Swaps in an antibody against the Midnolin ubiquitin-like domain

The starting design was an antibody Fv that sat against the strands and neighbouring loops of the ubiquitin-like domain of the Drosophila melanogaster Midnolin homolog. All structures and binding effects here were computed, and none was tested experimentally.

Target: INLNISTTTGGNFGVSVEPHISVESLKKIIAKKLKVAKDRICLLHREKELQDGTLRDHNLMDGSKIILIPNVETG

Starting design: VH: QVQLVQSGAEVKKPGASVKVSCKAFGYTFTGYKIHWVRQAPGQGLEWVGWINANSGKTRYAQKFQGRVTMTRDTSISTAYMELSRLRSDDTAVYYCARSQTGPSRILTSWGQGTMVTVSS VL: DIQMTQSPSSVSASVGDRVTIACQASQYIDVFLNWYQQRPGKAPQLLIYAAIALASGVPSRFSGSGSGTDFTLTINSLQPEDFATYYCQQGYRSPLTFGGGTKLEIK

Backbone model:
Amino acid sequence: INLNISTTTGGNFGVSVEPHISVESLKKIIAKKLKVAKDRICLLHREKELQDGTLRDHNLMDGSKIILIPNVETG
Amino acid sequence: QVQLVQSGAEVKKPGASVKVSCKAFGYTFTGYKIHWVRQAPGQGLEWVGWINANSGKTRYAQKFQGRVTMTRDTSISTAYMELSRLRSDDTAVYYCARSQTGPSRILTSWGQGTMVTVSS
Amino acid sequence: DIQMTQSPSSVSASVGDRVTIACQASQYIDVFLNWYQQRPGKAPQLLIYAAIALASGVPSRFSGSGSGTDFTLTINSLQPEDFATYYCQQGYRSPLTFGGGTKLEIK
Repeated sequence: INLNISTTTGGNFGVSVEPHISVESLKKIIAKKLKVAKDRICLLHREKELQDGTLRDHNLMDGSKIILIPNVETG
Repeated sequence: QVQLVQSGAEVKKPGASVKVSCKAFGYTFTGYKIHWVRQAPGQGLEWVGWINANSGKTRYAQKFQGRVTMTRDTSISTAYMELSRLRSDDTAVYYCARSQTGPSRILTSWGQGTMVTVSS
Repeated sequence: DIQMTQSPSSVSASVGDRVTIACQASQYIDVFLNWYQQRPGKAPQLLIYAAIALASGVPSRFSGSGSGTDFTLTINSLQPEDFATYYCQQGYRSPLTFGGGTKLEIK
């Protein structure tokens, strides 16, 4: 499936992944592409943080939009 | 399907305490934070604090520090907010609202509100 | 604490109009801004999250924009059911803070 990732810096990019992979694996792929630590990103789909399970478990499909925000622990 | 059901309206005298409950349905209670937000009549929204339903950790707005205590009972999926030494400007509708524990702090589901009236 | 300033505090508009509501944070908050709609006598409901994303079930006539300190909620083609008060909320730092609200009155 092809996912559309929107970043806080205004950039958009696509990632092509299998729907059976874990959310953890998706975070690793995105973190590597952005050259940031995996623990510094948070992924949102339909107002929900993607925390565990597979992409299929979260009903991610081809063309799904994901909002990438910083994982900032401020309170 | 997610639902937060709050306890009924309260009328209190100045100096008393009130304890409002918020019972959660349709999701795993311990996976989330419960926030408390109040709204005085005709006024805007004011954040009181949150409790992490899993750990029991709390964070309170400084304005309420020393007067508010938030607790939860995981066996009945219920969060509580107790506000002490009440005064007339504590009159408000008190809402509970749910967020996930991460950085987004999105208040996705809200209780129906509990009116607390403080009058002499 | 991060103060959230909404403008205008109220607006009166006709059905079919485009309405824009501004929200300004006193400090940088990235995209950690949410919008809520509150109809009279009801609890607030999530409208926009992460500054730009529509919550589930929200009509496409609503849109959010902005990042950093300046944010905008836009309602295109205003409908009678949009009569409500709108609040922005930052989630960047504790304490969580809300804007003062914008009451939308429909003529």

H: and L: mark the antibody's heavy and light chains, each numbered sequentially, and unprefixed residues belong to the target. In CDR-H3, H:Q100, H:G102 and H:S104 hydrogen-bonded to E49, H:P103 rested on C42 and N71, and H:I106 lay against L44 and E47. L:L46, L:Y49 and L:S56 gathered around E47, while L:V31 and L:F32 covered I69. Each step made swaps in the template, meaning the best design so far.

For the H:G102Y variant, binding was expected to be weaker than the template's. The glycine backbone had hydrogen-bonded to E49, whereas the variant could not be placed reliably on the target. A bulky ring may have crowded the loop or restricted its shape. The template stayed unchanged.

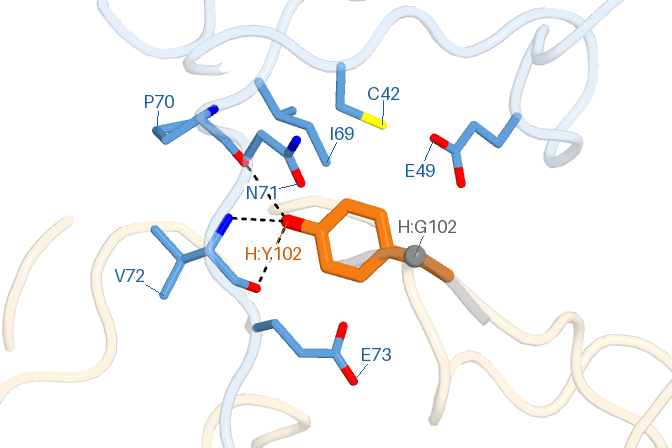
H:G102Y near E49, C42 and N71, with the old side chain gray, the new one orange and target residues blue. These views use one predicted model apiece and draw its polar contacts as dashes; some don't hold up in repeat predictions, and the text doesn't count them.

What H:I106T + L:S56N did to predicted binding was reduce it sharply. H:I106 had given L44 and E47 a nonpolar surface, and L:S56 had bonded to E47 through both backbone and hydroxyl. No dependable complex emerged. Threonine offers less nonpolar surface and asparagine changes hydrogen-bond geometry, so either could have been responsible. Neither was kept.

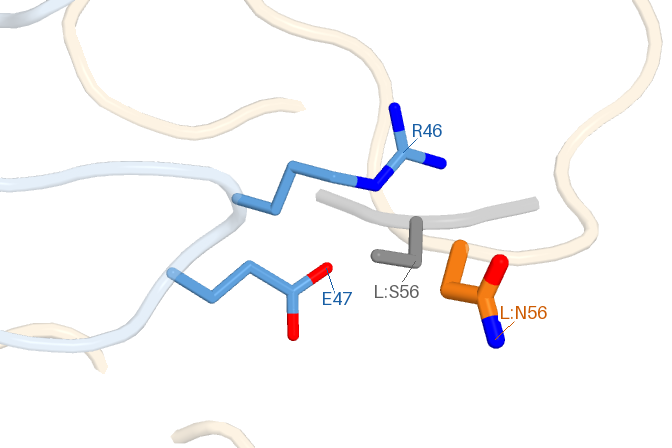
L:S56N beside R46 and E47.

Modelled binding after H:R59Q + L:A55Y deteriorated greatly. H:R59 had leaned on the terminal G75, and L:A55 had only grazed E47. The variant's position was uncertain, but a tyrosine next to L:S56 might have crowded the site holding E47. The arginine's loss could also have mattered, and both swaps were dropped.

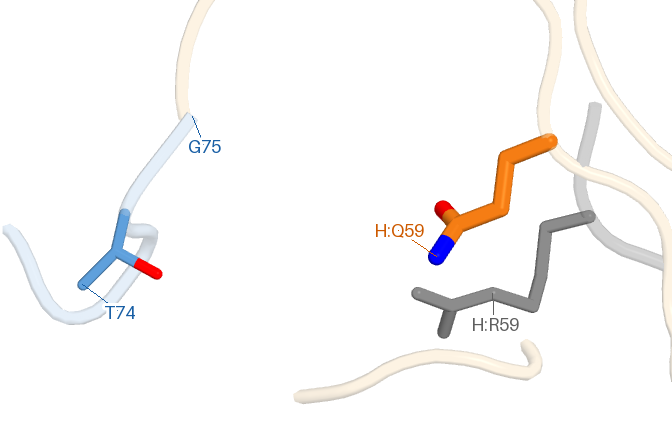
H:R59Q beside T74 and G75.

For H:T108D, binding was expected to be stronger than the template's. The threonine, at the base of CDR-H3, had hardly reached E47, while aspartate formed a salt bridge with K48. That lysine also came close to the positive H:R98, so the acid may have helped offset their repulsion. Because the swap came alone, the gain can be assigned to it. This variant became the template.

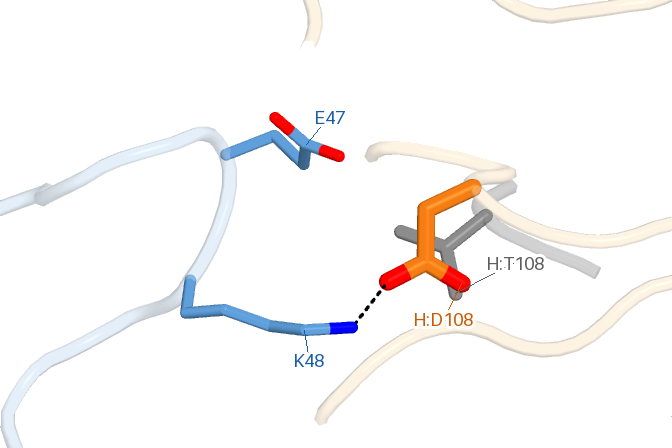
H:T108D with E47 and K48.

What L:G91A + L:Y92L did to computed binding was improve it. Neither residue at L:91 made lasting contact, and L:92 went from brushing T74 to brushing V72 and E73. These marginal contacts do not explain the gain, though alanine may have steadied CDR-L3. Both swaps entered the template.

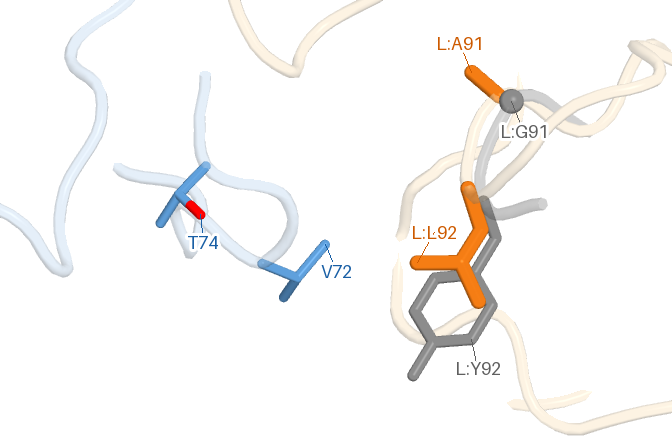
L:G91A + L:Y92L with V72 and T74.

Predicted binding after H:Q100Y + H:P103N + H:I106K + L:A50L deteriorated severely. H:Q100 had lain along K48 and E49 and bonded to the E49 backbone. H:P103 had met C42 and N71, H:I106 had met L44 and E47, and L:A50 had skimmed L44, I67 and I69. With no trustworthy arrangement to inspect, a charge beside nonpolar L44 and the loss of proline's rigidity were only two possible causes. The template was retained.

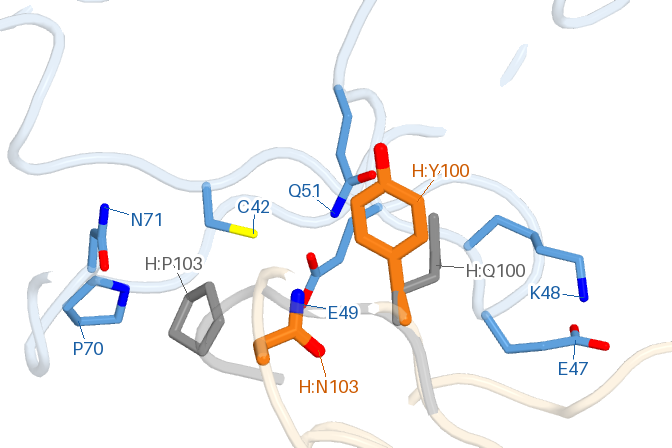
H:Q100Y + H:P103N laid onto the template's pose, near K48, E49, C42 and N71.

For H:Q100K + H:G102S + L:A55Y, binding was expected to be far weaker than the template's. Both heavy-chain positions had hydrogen-bonded to E49, and L:A55 had sat at the edge of E47. The new contacts could not be established. Replacing H:G102 and introducing L:A55Y had each accompanied an earlier loss, suggesting that small residues suited both places. The swaps were discarded.

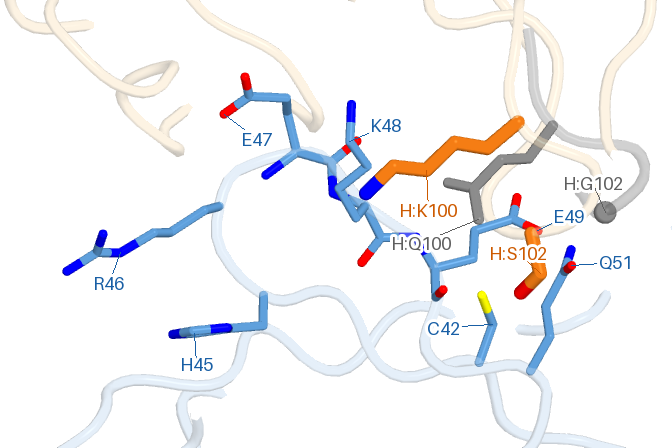
H:Q100K + H:G102S laid onto the template's pose, near K48, E49 and Q51.

The predicted effect of H:K33R + H:T101V + H:L107F was to improve binding. H:T101 had only skirted E49 and Q51, but H:V101 made a backbone hydrogen bond to Q51. H:P103 gained contact with E49 as H:G102 lost its bond there. Since valine's side chain cannot hydrogen-bond, this looked like a shift in how the loop sat. H:33 and H:107 had no persistent target contact before or after, but could have contributed indirectly. All three swaps were carried forward.

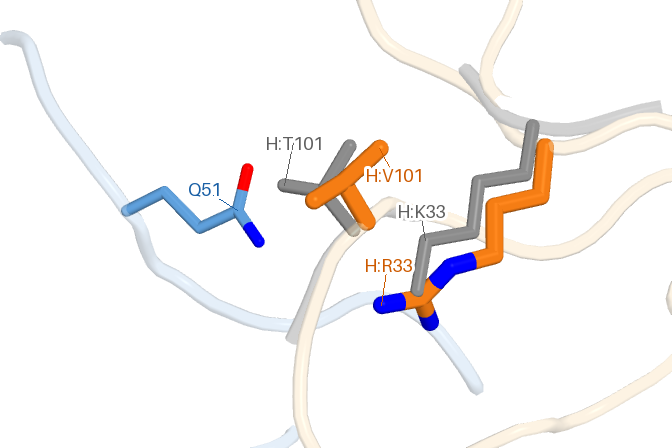
H:K33R + H:T101V, shown with Q51.

Computed binding after H:P103L + L:F32Y + L:L92Y + L:S94Y deteriorated markedly. H:L103 left C42, kept N71, reached E73 and bonded to E49 through its backbone. L:Y32 preserved the ring's packing and added a bond to the P70 backbone. L:Y92 settled against V72 and L:D30 against P70, while L:94 lost its faint touch on G75. However, H:S104 lost its packing and hydrogen bonds with E49, which may have outweighed the additions. The template stood.

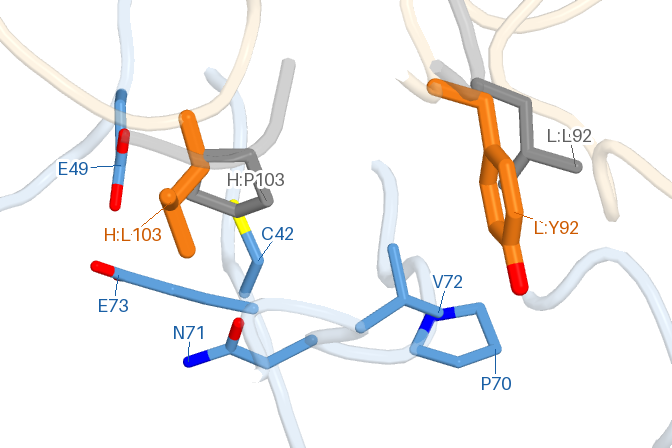
H:P103L + L:L92Y with C42, E49, N71, V72 and E73.

For H:G102Y + L:Y49T + L:R93Q + L:S94T, we would have expected much weaker binding than the template's. H:G102, L:R93 and L:S94 had made only glancing contacts. The framework residue L:Y49, in contrast, had spanned L44, R46 and E47 and bonded to the backbones of the latter two. Threonine probably could not reach as far, although the variant had no reliable placement and H:G102Y had already hurt alone. Nothing was kept.

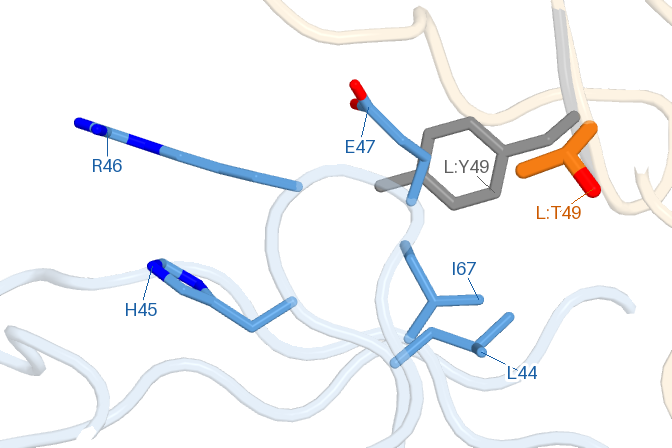
L:Y49T laid onto the template's pose, near L44, R46 and E47.

What H:R59H + H:R105G did to modelled binding was reduce it greatly. H:R105 had hydrogen-bonded to T74 and H:R59 had grazed G75, but neither replacement held the target. The target's tail instead met H:W50, L:F32 and L:L92, and H:S104 again lost its grip on E49. A flexible glycine next door may have loosened that part of CDR-H3. The pair was left behind.

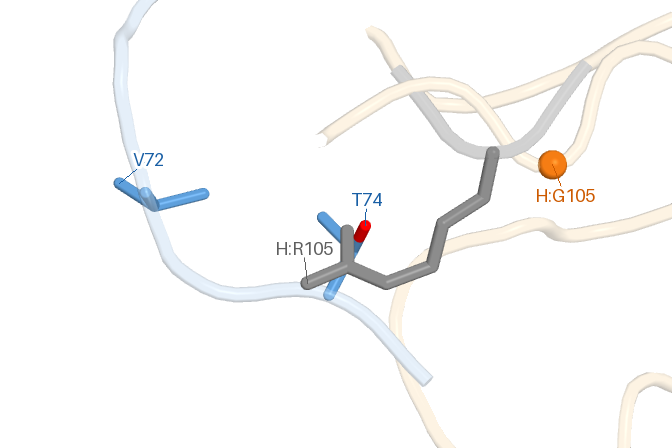
H:R105G with V72 and T74.

Predicted binding after H:Q100K + H:R105K + L:Y49K fell steeply. The old residues had bonded to the E49 backbone, to T74, and to the R46 and E47 backbones, respectively. No convincing complex resulted. Lysines might seem suited to a glutamate-rich loop, but this one also carries R46 and K48, and lysine lacks tyrosine's flat packing face. The template did not change.

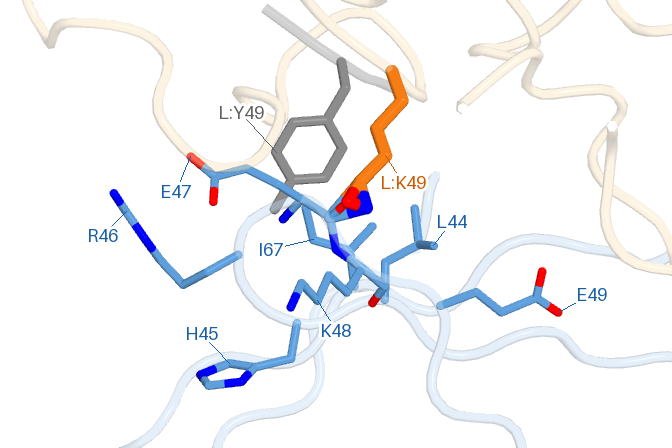
L:Y49K with L44, R46, E47 and K48.

For H:G102R + H:I106M + L:F32Y + L:A50T, binding was expected to be far below the template's. H:I106 had rested on L44 and E47, and L:F32 on I69, P70 and V72, while the small H:G102 and L:A50 had just reached the target. Enlarging those two may have caused crowding, but the structure was too uncertain to tell. These swaps were set aside.

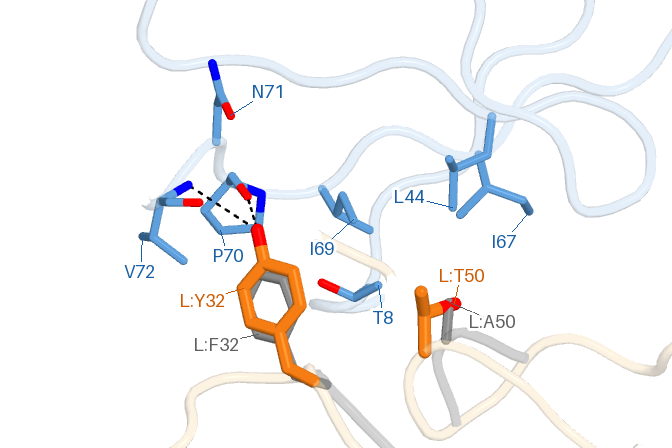
L:F32Y + L:A50T with L44, I67, I69, P70 and V72.

What H:G31S + H:S99T + H:S104T + L:F32Y did to predicted binding was improve it. H:T104 gave up serine's hydrogen bonds to E49 but stayed against it and reached L44, plausibly through its extra methyl group. L:Y32 kept I69 and V72 and bonded to the P70 backbone. Meanwhile H:I106 lost L44 and E47, H:P103 lost C42, and H:31 and H:99 remained without stable contacts. L:F32Y had also appeared in two much poorer variants, a reminder that a group's outcome cannot be assigned to each member. All four swaps joined the template.

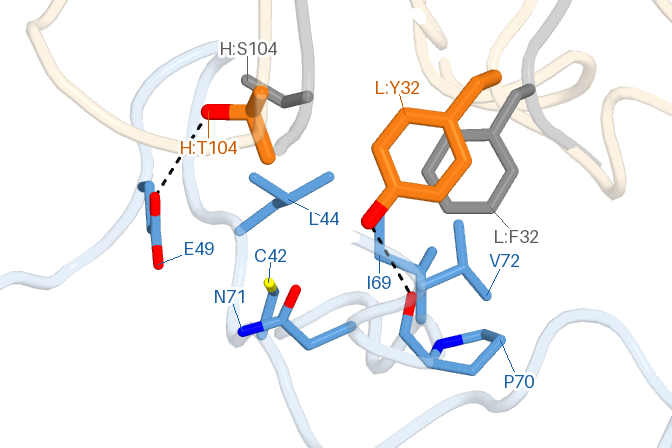
H:S104T + L:F32Y with L44, E49, I69, P70 and V72.

Modelled binding after H:V101T + H:D108E + L:S56A + L:L92Y deteriorated sharply. H:T101 lost the bond to Q51, and H:E108 lost the K48 salt bridge despite keeping its charge, suggesting that length mattered. L:A56 retained the backbone bond to E47 but had no hydroxyl to offer. L:Y92 stayed on V72 and added a backbone bond to T74, H:Y32 bonded to K48, and L:D30 met P70, but these apparently did not compensate. The swaps were not adopted.

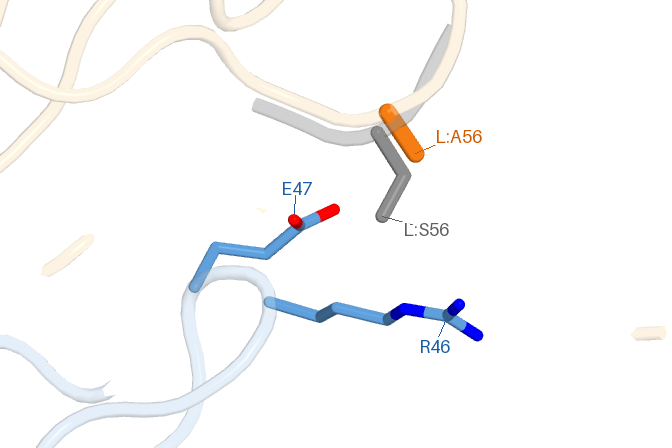
L:S56A beside R46 and E47.

The best design overall carried H:G31S + H:K33R + H:S99T + H:T101V + H:S104T + H:L107F + H:T108D + L:F32Y + L:G91A + L:Y92L. It was predicted to bind far better than the start, with moderate confidence in its interface.

Final design: VH: QVQLVQSGAEVKKPGASVKVSCKAFGYTFTSYRIHWVRQAPGQGLEWVGWINANSGKTRYAQKFQGRVTMTRDTSISTAYMELSRLRSDDTAVYYCARTQVGPTRIFDSWGQGTMVTVSS VL: DIQMTQSPSSVSASVGDRVTIACQASQYIDVYLNWYQQRPGKAPQLLIYAAIALASGVPSRFSGSGSGTDFTLTINSLQPEDFATYYCQQALRSPLTFGGGTKLEIK

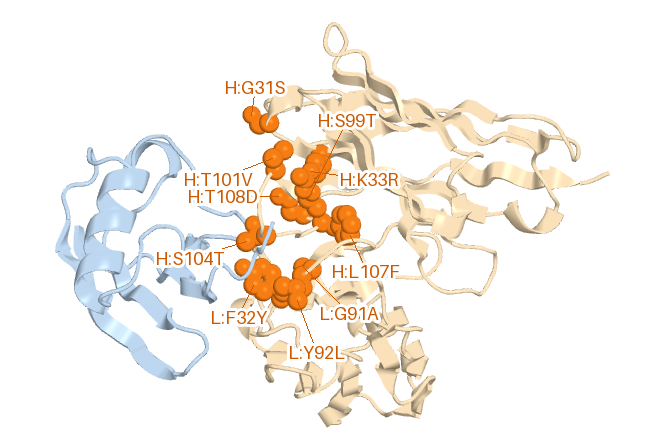
The final complex, with the target pale blue, the antibody pale orange and side chains that differ from the start as orange spheres.

The predictions favor a binder that holds the target's loop from R46 to Q51. The clearest evidence supports aspartate at H:108, facing K48. Grouped swaps also support glutamine at H:100 for the E49 backbone, valine at H:101 with its backbone toward Q51, and tyrosine at L:49 and serine at L:56 around E47. Proline at H:103 and a small serine or threonine at H:104 suit E49, while arginine at H:105 reaches the tail, pairing with E73 in the final model. The nonpolar surface at I69 and V72 is covered by L:V31, an aromatic ring at L:32 and leucine at L:92.

The predictions disfavor replacing glycine at H:102 and, less directly, enlarging L:A50 or L:A55 or placing lysine at H:100, H:106 or L:49. They favor preserving the hold on E47, K48 and E49 over adding contacts to the target's tail.